Mutating an antibody Fv against a bacterial protein

The target was a bacterial protein known as large polyvalent protein associated domain-containing protein.

Target sequence: MKDERGLYYHPFPQNTHVRMYVRETGEGTCFRLWNSDDPNLWEEHGWVSYDAIRQASAMYKGEGFNPNEAYDIEVARELLRKTS

Starting heavy chain (HC) and light chain (LC), each numbered sequentially: VH: QVQLVQSGAEVKKPGSSVKVSCKASGGGFSFSRYEYSWVRQAPGQGLEWMGGIYPKYDFTNYAQKFQGRVTITADESTSTAYMELSSLRSEDTAVYYCARGSVTYGMDVWGQGTTVTVSS VL: DIQMTQSPSSVSTSVGDRVTITCRASQDIELNLAWYQQKPGKAPKLLIYDADDLESGVPSRFSGSGSGTDFTLTISTLQPEDFATYYCQQNYDYPYTFGGGTKVDIK

This is the structural model for those sequences.
Amino acid sequence: MKDERGLYYHPFPQNTHVRMYVRETGEGTCFRLWNSDDPNLWEEHGWVSYDAIRQASAMYKGEGFNPNEAYDIEVARELLRKTS
Amino acid sequence: QVQLVQSGAEVKKPGSSVKVSCKASGGGFSFSRYEYSWVRQAPGQGLEWMGGIYPKYDFTNYAQKFQGRVTITADESTSTAYMELSSLRSEDTAVYYCARGSVTYGMDVWGQGTTVTVSS
Amino acid sequence: DIQMTQSPSSVSTSVGDRVTITCRASQDIELNLAWYQQKPGKAPKLLIYDADDLESGVPSRFSGSGSGTDFTLTISTLQPEDFATYYCQQNYDYPYTFGGGTKVDIK
Repeated sequence: MKDERGLYYHPFPQNTHVRMYVRETGEGTCFRLWNSDDPNLWEEHGWVSYDAIRQASAMYKGEGFNPNEAYDIEVARELLRKTS
Repeated sequence: QVQLVQSGAEVKKPGSSVKVSCKASGGGFSFSRYEYSWVRQAPGQGLEWMGGIYPKYDFTNYAQKFQGRVTITADESTSTAYMELSSLRSEDTAVYYCARGSVTYGMDVWGQGTTVTVSS
Repeated sequence: DIQMTQSPSSVSTSVGDRVTITCRASQDIELNLAWYQQKPGKAPKLLIYDADDLESGVPSRFSGSGSGTDFTLTISTLQPEDFATYYCQQNYDYPYTFGGGTKVDIK
């Protein structure tokens, strides 16, 4: 899918208000979260490389929702492949 | 390449049920990651979306017209989606397709179709 | 439910002609529109996704345009293999819905 922010997928198909945007950069595949119910989310957070996500995931010890479940590198690579 | 192979044609009586299978196969794909939709086409008519399933999320949706008569399920161990339609009527005579939604949500892979004939 | 209104319902045309098919959504669907080709006795085939992106292996004479509520499929130079029925479909919100179809026939 795409809009003015770029290519995206729904990380949670039951909640289409959440969009995960993807792009390819010199730092590799990057992700950025958007939520129509939290309009500040996009502005408060920038693009995050997959490498940074993997490093943060290796250190994640929190309870409840693991934010790394929203980042799907295989979907992101397929989206970017179809548009390149 | 991913392929969708559907079960064979069926002839049914009014008031009975039908269950159509859709087996996904092909190297290197994840069955549960994609949405599988059921789309029917009556003779000489257009395409009609019935519902779909995301197996990874156990998330199903149905078009309101079929709510209460259709049940869509998936078996991840066999990479197979199923659609069961109950209380069959003559107007349910159609070709029933399964289709996979791509990462762009276009239905990029389709089964060959299953003809269901409902006659008295 | 989002209604998809497709026009014309049929067109008689010749090889080499430019064909334009329109699709209108009952509400804003952004770019969440796909186009399919279907030949008799065959499953539909995806042509275009995200309103204007060409599916791999689809000839460049096919193009899509539009956003919001009004969308167009264009065949720039009709070929003999393009005689088929064409459907638009929205994937913006459940239930997904198709247009009524446009049959492209030889004149």

All structures and outcomes were computational predictions, and none was confirmed by experiment.

The first variant carried Y to R at HC position 105, in CDR-H3. The tyrosine had rested against target M1 and H10 and hydrogen bonded to the H10 backbone. The predicted change in binding was a decrease, so the starting design remained the parent, the best design so far. The arginine lost those contacts and lay near target R81, and the salt bridge from LC E55 to target K82 disappeared. Giving up aromatic packing and bringing like charges together probably both hurt.

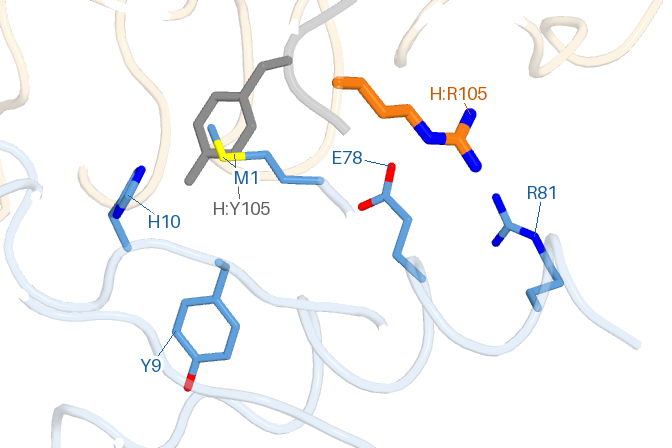
Y to R at HC position 105 near target M1, H10 and R81, with the old side chain gray, the new one orange and target residues blue. Throughout, dashed lines are the polar contacts of just the one model drawn; the description keeps to bonds found in a majority of the models.

In CDR-L1, N to Y at LC position 32 replaced a residue that only grazed target M1 and Y8. The antibody bearing it was predicted to stick to the target less well than the parent, and it was dropped. The tyrosine packed against target M1 and hydrogen bonded to Y8 and H10, but LC D50 lost its packing on target K2. The larger ring may have gained its contacts at a neighbor's expense.

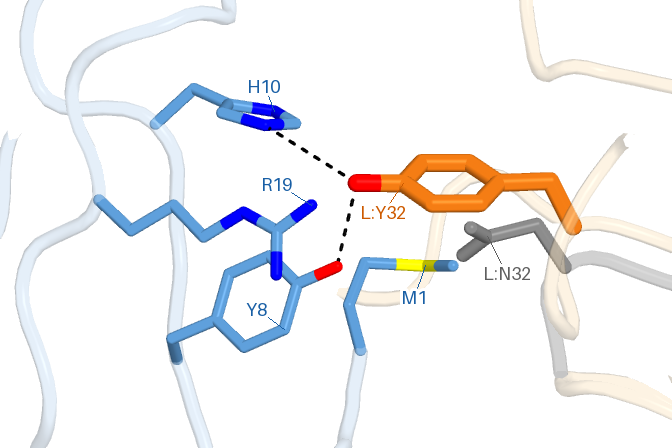
N to Y at LC position 32, with target M1, Y8, H10 and R19.

V to K at HC position 103 changed a CDR-H3 residue that sat against V75, E78 and L79 on a target helix. Modelled binding deteriorated, and the valine stayed. The lysine lay against target M1 and H10 instead of the helix. A long, charged side chain was probably a poor match for the hydrophobic patch that the compact valine had covered.

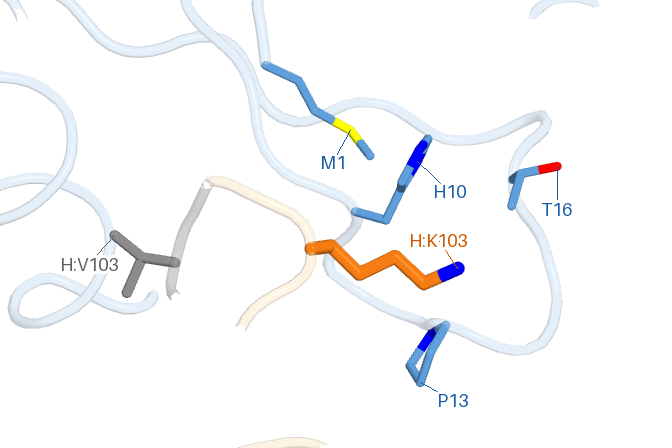
V to K at HC position 103, with the parent laid onto the new pose beside target M1, H10, P13 and T16.

Y to G at HC position 54, in CDR-H2, removed a ring that leaned on target P13. With glycine installed, the antibody was expected to prove an inferior binder, so the parent was kept. The glycine made no stable contact with the target. Aromatic rings pack well against proline, and losing that pairing was the likely cost.

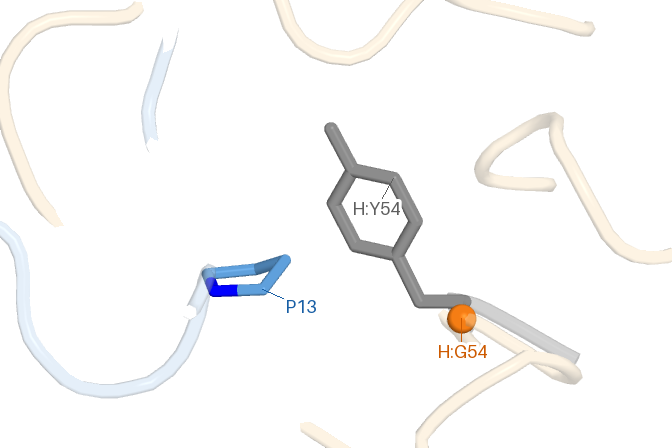
Y to G at HC position 54, with target P13.

G to A at HC position 106 added a methyl group to a CDR-H3 residue that had no lasting target contact. The computed effect on binding was an increase, and this variant became the parent. The alanine made no steady contact either, but neighboring HC Y105 gained packing against target Y9. Because alanine allows fewer backbone conformations than glycine, it may have steadied the loop in a useful shape.

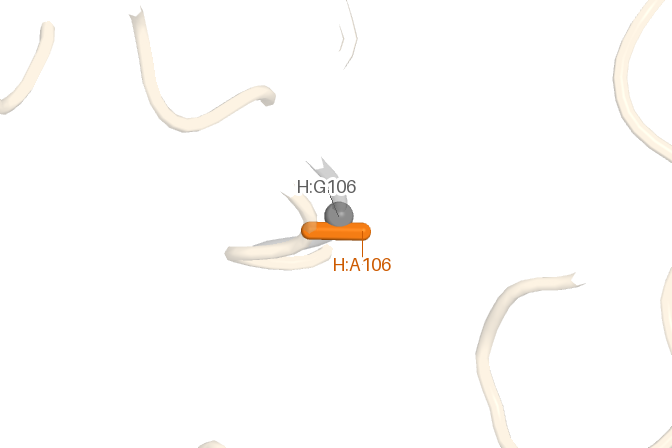
G to A at HC position 106, with no target residue near enough to be drawn.

Y to H at HC position 57 altered another CDR-H2 ring that lay against target P13. This variant was predicted to hold the target about as well as the parent and was not carried forward. The histidine still packed on target P13, and HC F29 picked up a contact with target V75. A smaller aromatic ring apparently could do much the same job.

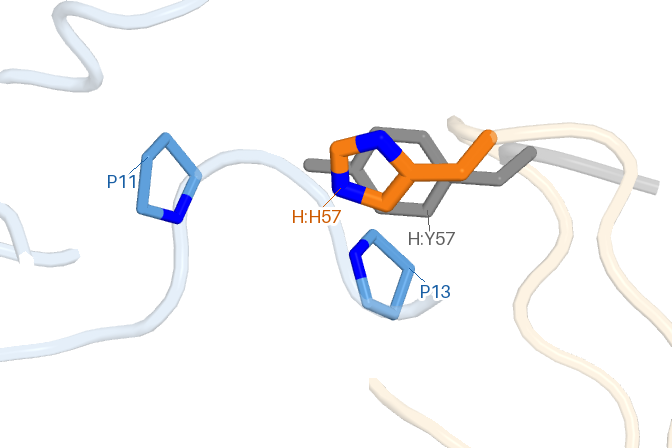
Y to H at HC position 57, with target P11 and P13.

Y to M at LC position 49 replaced a framework residue that packed against target K82. Predicted binding weakened after the mutation, and the tyrosine was retained. The methionine only brushed target K82, and HC Y105 lost its contact with target Y9. A flat ring probably supported the lysine's long hydrocarbon stem better than a flexible chain did.

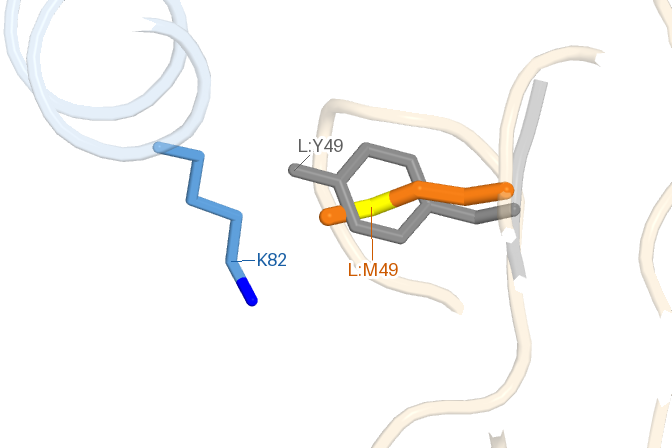
Y to M at LC position 49, with target K82.

Next came Y to W at HC position 105, where the parent's tyrosine touched target M1, Y9 and H10 and hydrogen bonded to the H10 backbone. With tryptophan in place, the antibody was expected to be a superior binder, and it became the parent, with HC A106 retained. The new ring kept target M1 and H10 and reached P13 and T16. Its broader surface seemed to outweigh losing the hydrogen bond and the Y9 contact, along with a salt bridge from HC R33 to target E74 and packing of LC N32 on target M1.

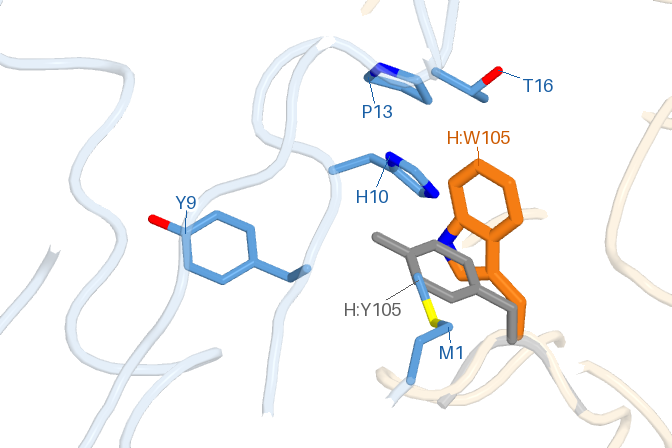
Y to W at HC position 105, with target M1, Y9, H10, P13 and T16.

Y to M at HC position 57 exchanged the ring on target P13 for a flexible side chain. The modelled change in binding was a decrease, and the parent stood. The methionine still touched target P13, and HC R33 gained packing on target E74, but HC W105 lost target T16. Since histidine had been tolerated here, a flat ring may have mattered more than contact alone.

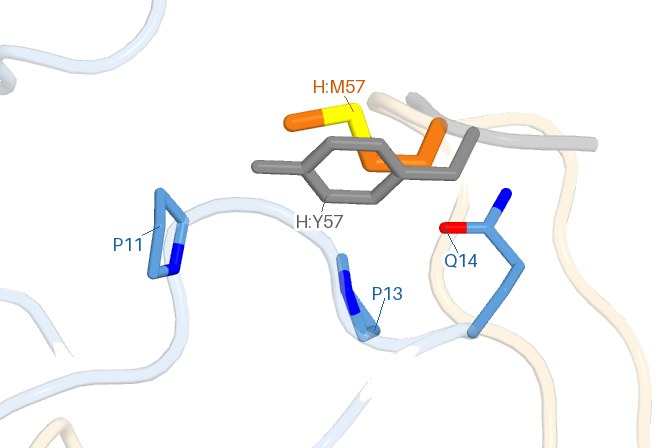
Y to M at HC position 57, with target P11, P13 and Q14.

In CDR-L3, Y to N at LC position 94 replaced a tyrosine that scarcely reached target P13. The antibody bearing it was predicted to stick about as well as the parent, and it was not adopted. The asparagine had no consistent target contact, while HC R33 gained packing on target E74. This ring at the edge of the interface had probably contributed little.

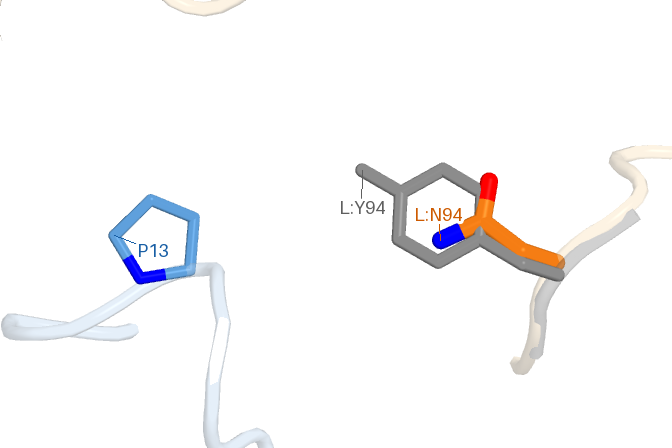
Y to N at LC position 94, with target P13.

T to G at HC position 104 removed a CDR-H3 side chain that rested on target K82. Computed binding deteriorated, so the threonine stayed. The glycine merely skimmed target M1 and L79, and HC W105 lost its packing on target P13 and T16. Beyond giving up a direct contact, the mutation may have loosened the loop that positioned the tryptophan.

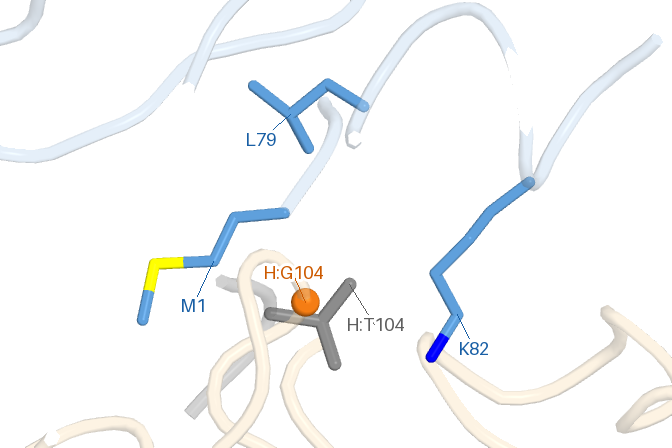
T to G at HC position 104, with target M1, L79 and K82.

R to W at HC position 33, in CDR-H1, replaced an arginine that formed a salt bridge with target D72. With this mutation installed, the antibody was expected to be a poorer binder, and it was set aside. The tryptophan packed against target D72 but could not pair with its charge, which likely explained the decline.

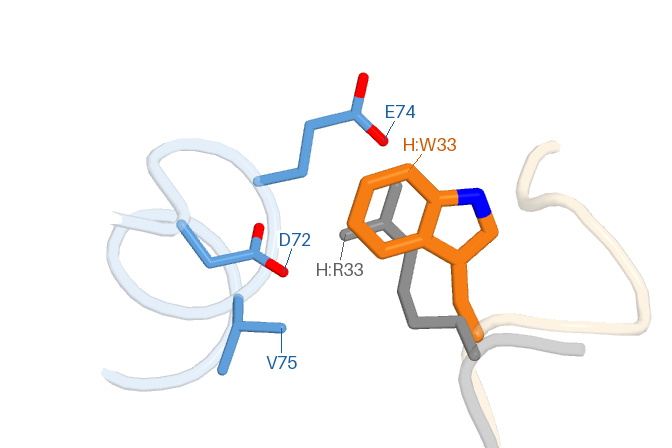
R to W at HC position 33, with target D72, E74 and V75.

Another variant combined Y to N at HC position 57, Y to H at LC position 49 and D to E at LC position 50, in CDR-L2. HC Y57 had touched target P13, and LC Y49 had packed on target K82 and hydrogen bonded to its backbone. LC D50 had lain against target M1 and K2, with a hydrogen bond to the M1 backbone. The predicted change in binding was a large decrease, and the parent was kept. The antibody could not be placed reliably on the target, so contacts offered no explanation, and no single mutation could be blamed.

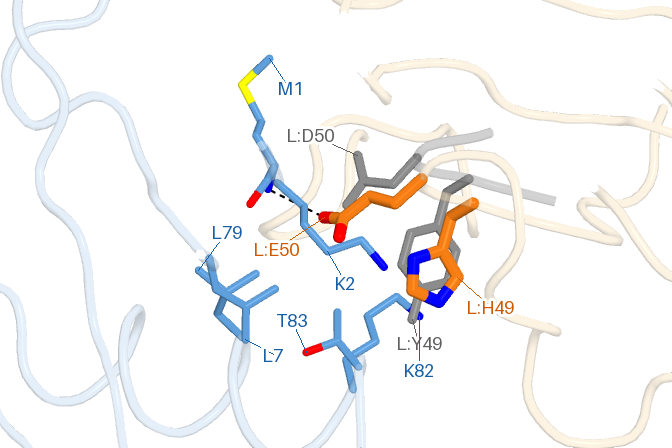
D to E at LC position 50 and Y to H at LC position 49, with target M1, K2, L79 and K82.

E to Q at HC position 35, G to L at HC position 101 and L to Y at LC position 31 were then made together. The HC residues, in CDR-H1 and CDR-H3 respectively, had no stable target contact, while LC L31 in CDR-L1 touched target K2. The antibody bearing all three was predicted to stick better than the parent and took its place. LC Y31 packed against target K2 and D3, LC D50 gained a backbone hydrogen bond with target K2, and HC F29 gained packing on target V75. Neither new HC residue made steady contact with the target. The wider ring may have helped directly, or the HC mutations by shaping their loops, but none was tested alone.

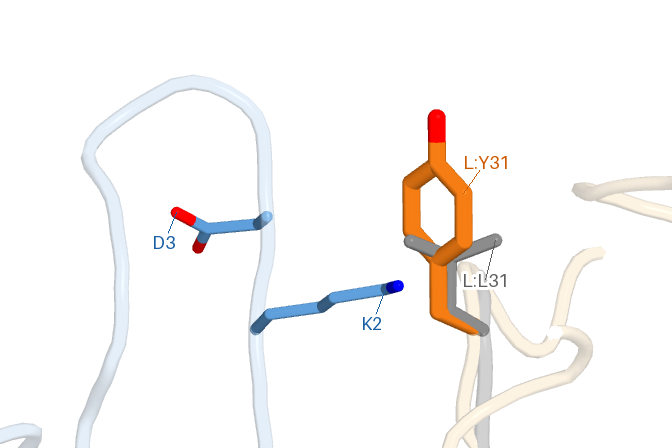
L to Y at LC position 31, with target K2 and D3.

A further variant joined Y to L at HC position 57, T to L at HC position 104 and Y to L at LC position 49. HC Y57 had packed on target P13 and made a backbone hydrogen bond with Q14. HC T104 and LC Y49 had both rested on target K82, the tyrosine also hydrogen bonding to its backbone. Modelled binding deteriorated sharply, and the variant was discarded. HC L104 packed on target L79 and K82, but the other two leucines hardly reached their partners. HC F29 also lost target E74 and V75, and HC V103 lost target L79. Removing the rings plausibly contributed, as the methionine variants suggested, although the three effects could not be separated.

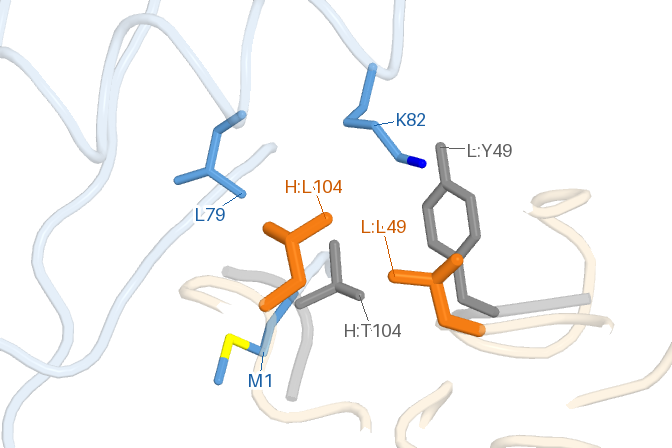
T to L at HC position 104 and Y to L at LC position 49, with target M1, L79 and K82.

The best design overall carried E to Q at HC position 35, G to L at HC position 101, Y to W at HC position 105, G to A at HC position 106 and L to Y at LC position 31. It was predicted to bind far better than the starting design, and its interface was modelled with confidence.

Final sequence: VH: QVQLVQSGAEVKKPGSSVKVSCKASGGGFSFSRYQYSWVRQAPGQGLEWMGGIYPKYDFTNYAQKFQGRVTITADESTSTAYMELSSLRSEDTAVYYCARLSVTWAMDVWGQGTTVTVSS VL: DIQMTQSPSSVSTSVGDRVTITCRASQDIEYNLAWYQQKPGKAPKLLIYDADDLESGVPSRFSGSGSGTDFTLTISTLQPEDFATYYCQQNYDYPYTFGGGTKVDIK

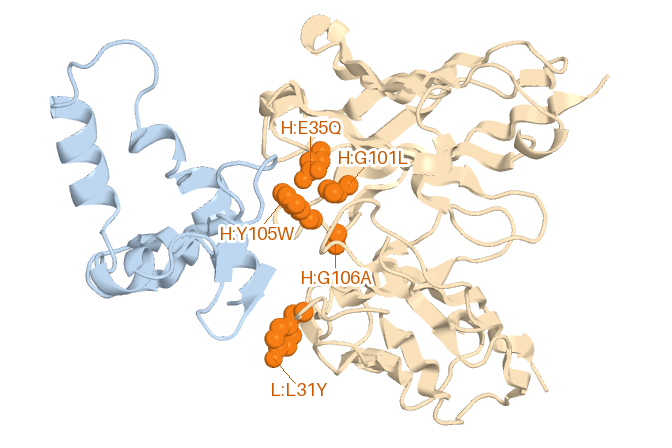
The whole final complex, with the target pale blue, the antibody pale orange and the side chains that differ from the start as orange spheres.

Against this target, the predictions favored aromatic rings around the loop from H10 to T16: tryptophan at HC 105, tyrosine at HC 54, and tyrosine or histidine at HC 57. Along the target helix, they favored compact, hydrophobic HC V103 against V75 and L79, with HC T104 and the ring of LC Y49 against K82. Complementary charges completed the interface, with HC R33 and K56 at target D72, LC D52 and D53 at target K2, LC E30 at target R19 and LC E55 at target K82, though only HC R33 was tested. Alanine was preferred to glycine at HC 106 despite making no steady contact, while HC Q35, HC L101 and LC Y31 were supported only as a group. The predictions argued against positive charge at HC 103 or 105, glycine at HC 54 or 104, nonaromatic replacements at HC 57 or LC 49, a bulky tyrosine at LC 32, and trading the HC R33 salt bridge for packing.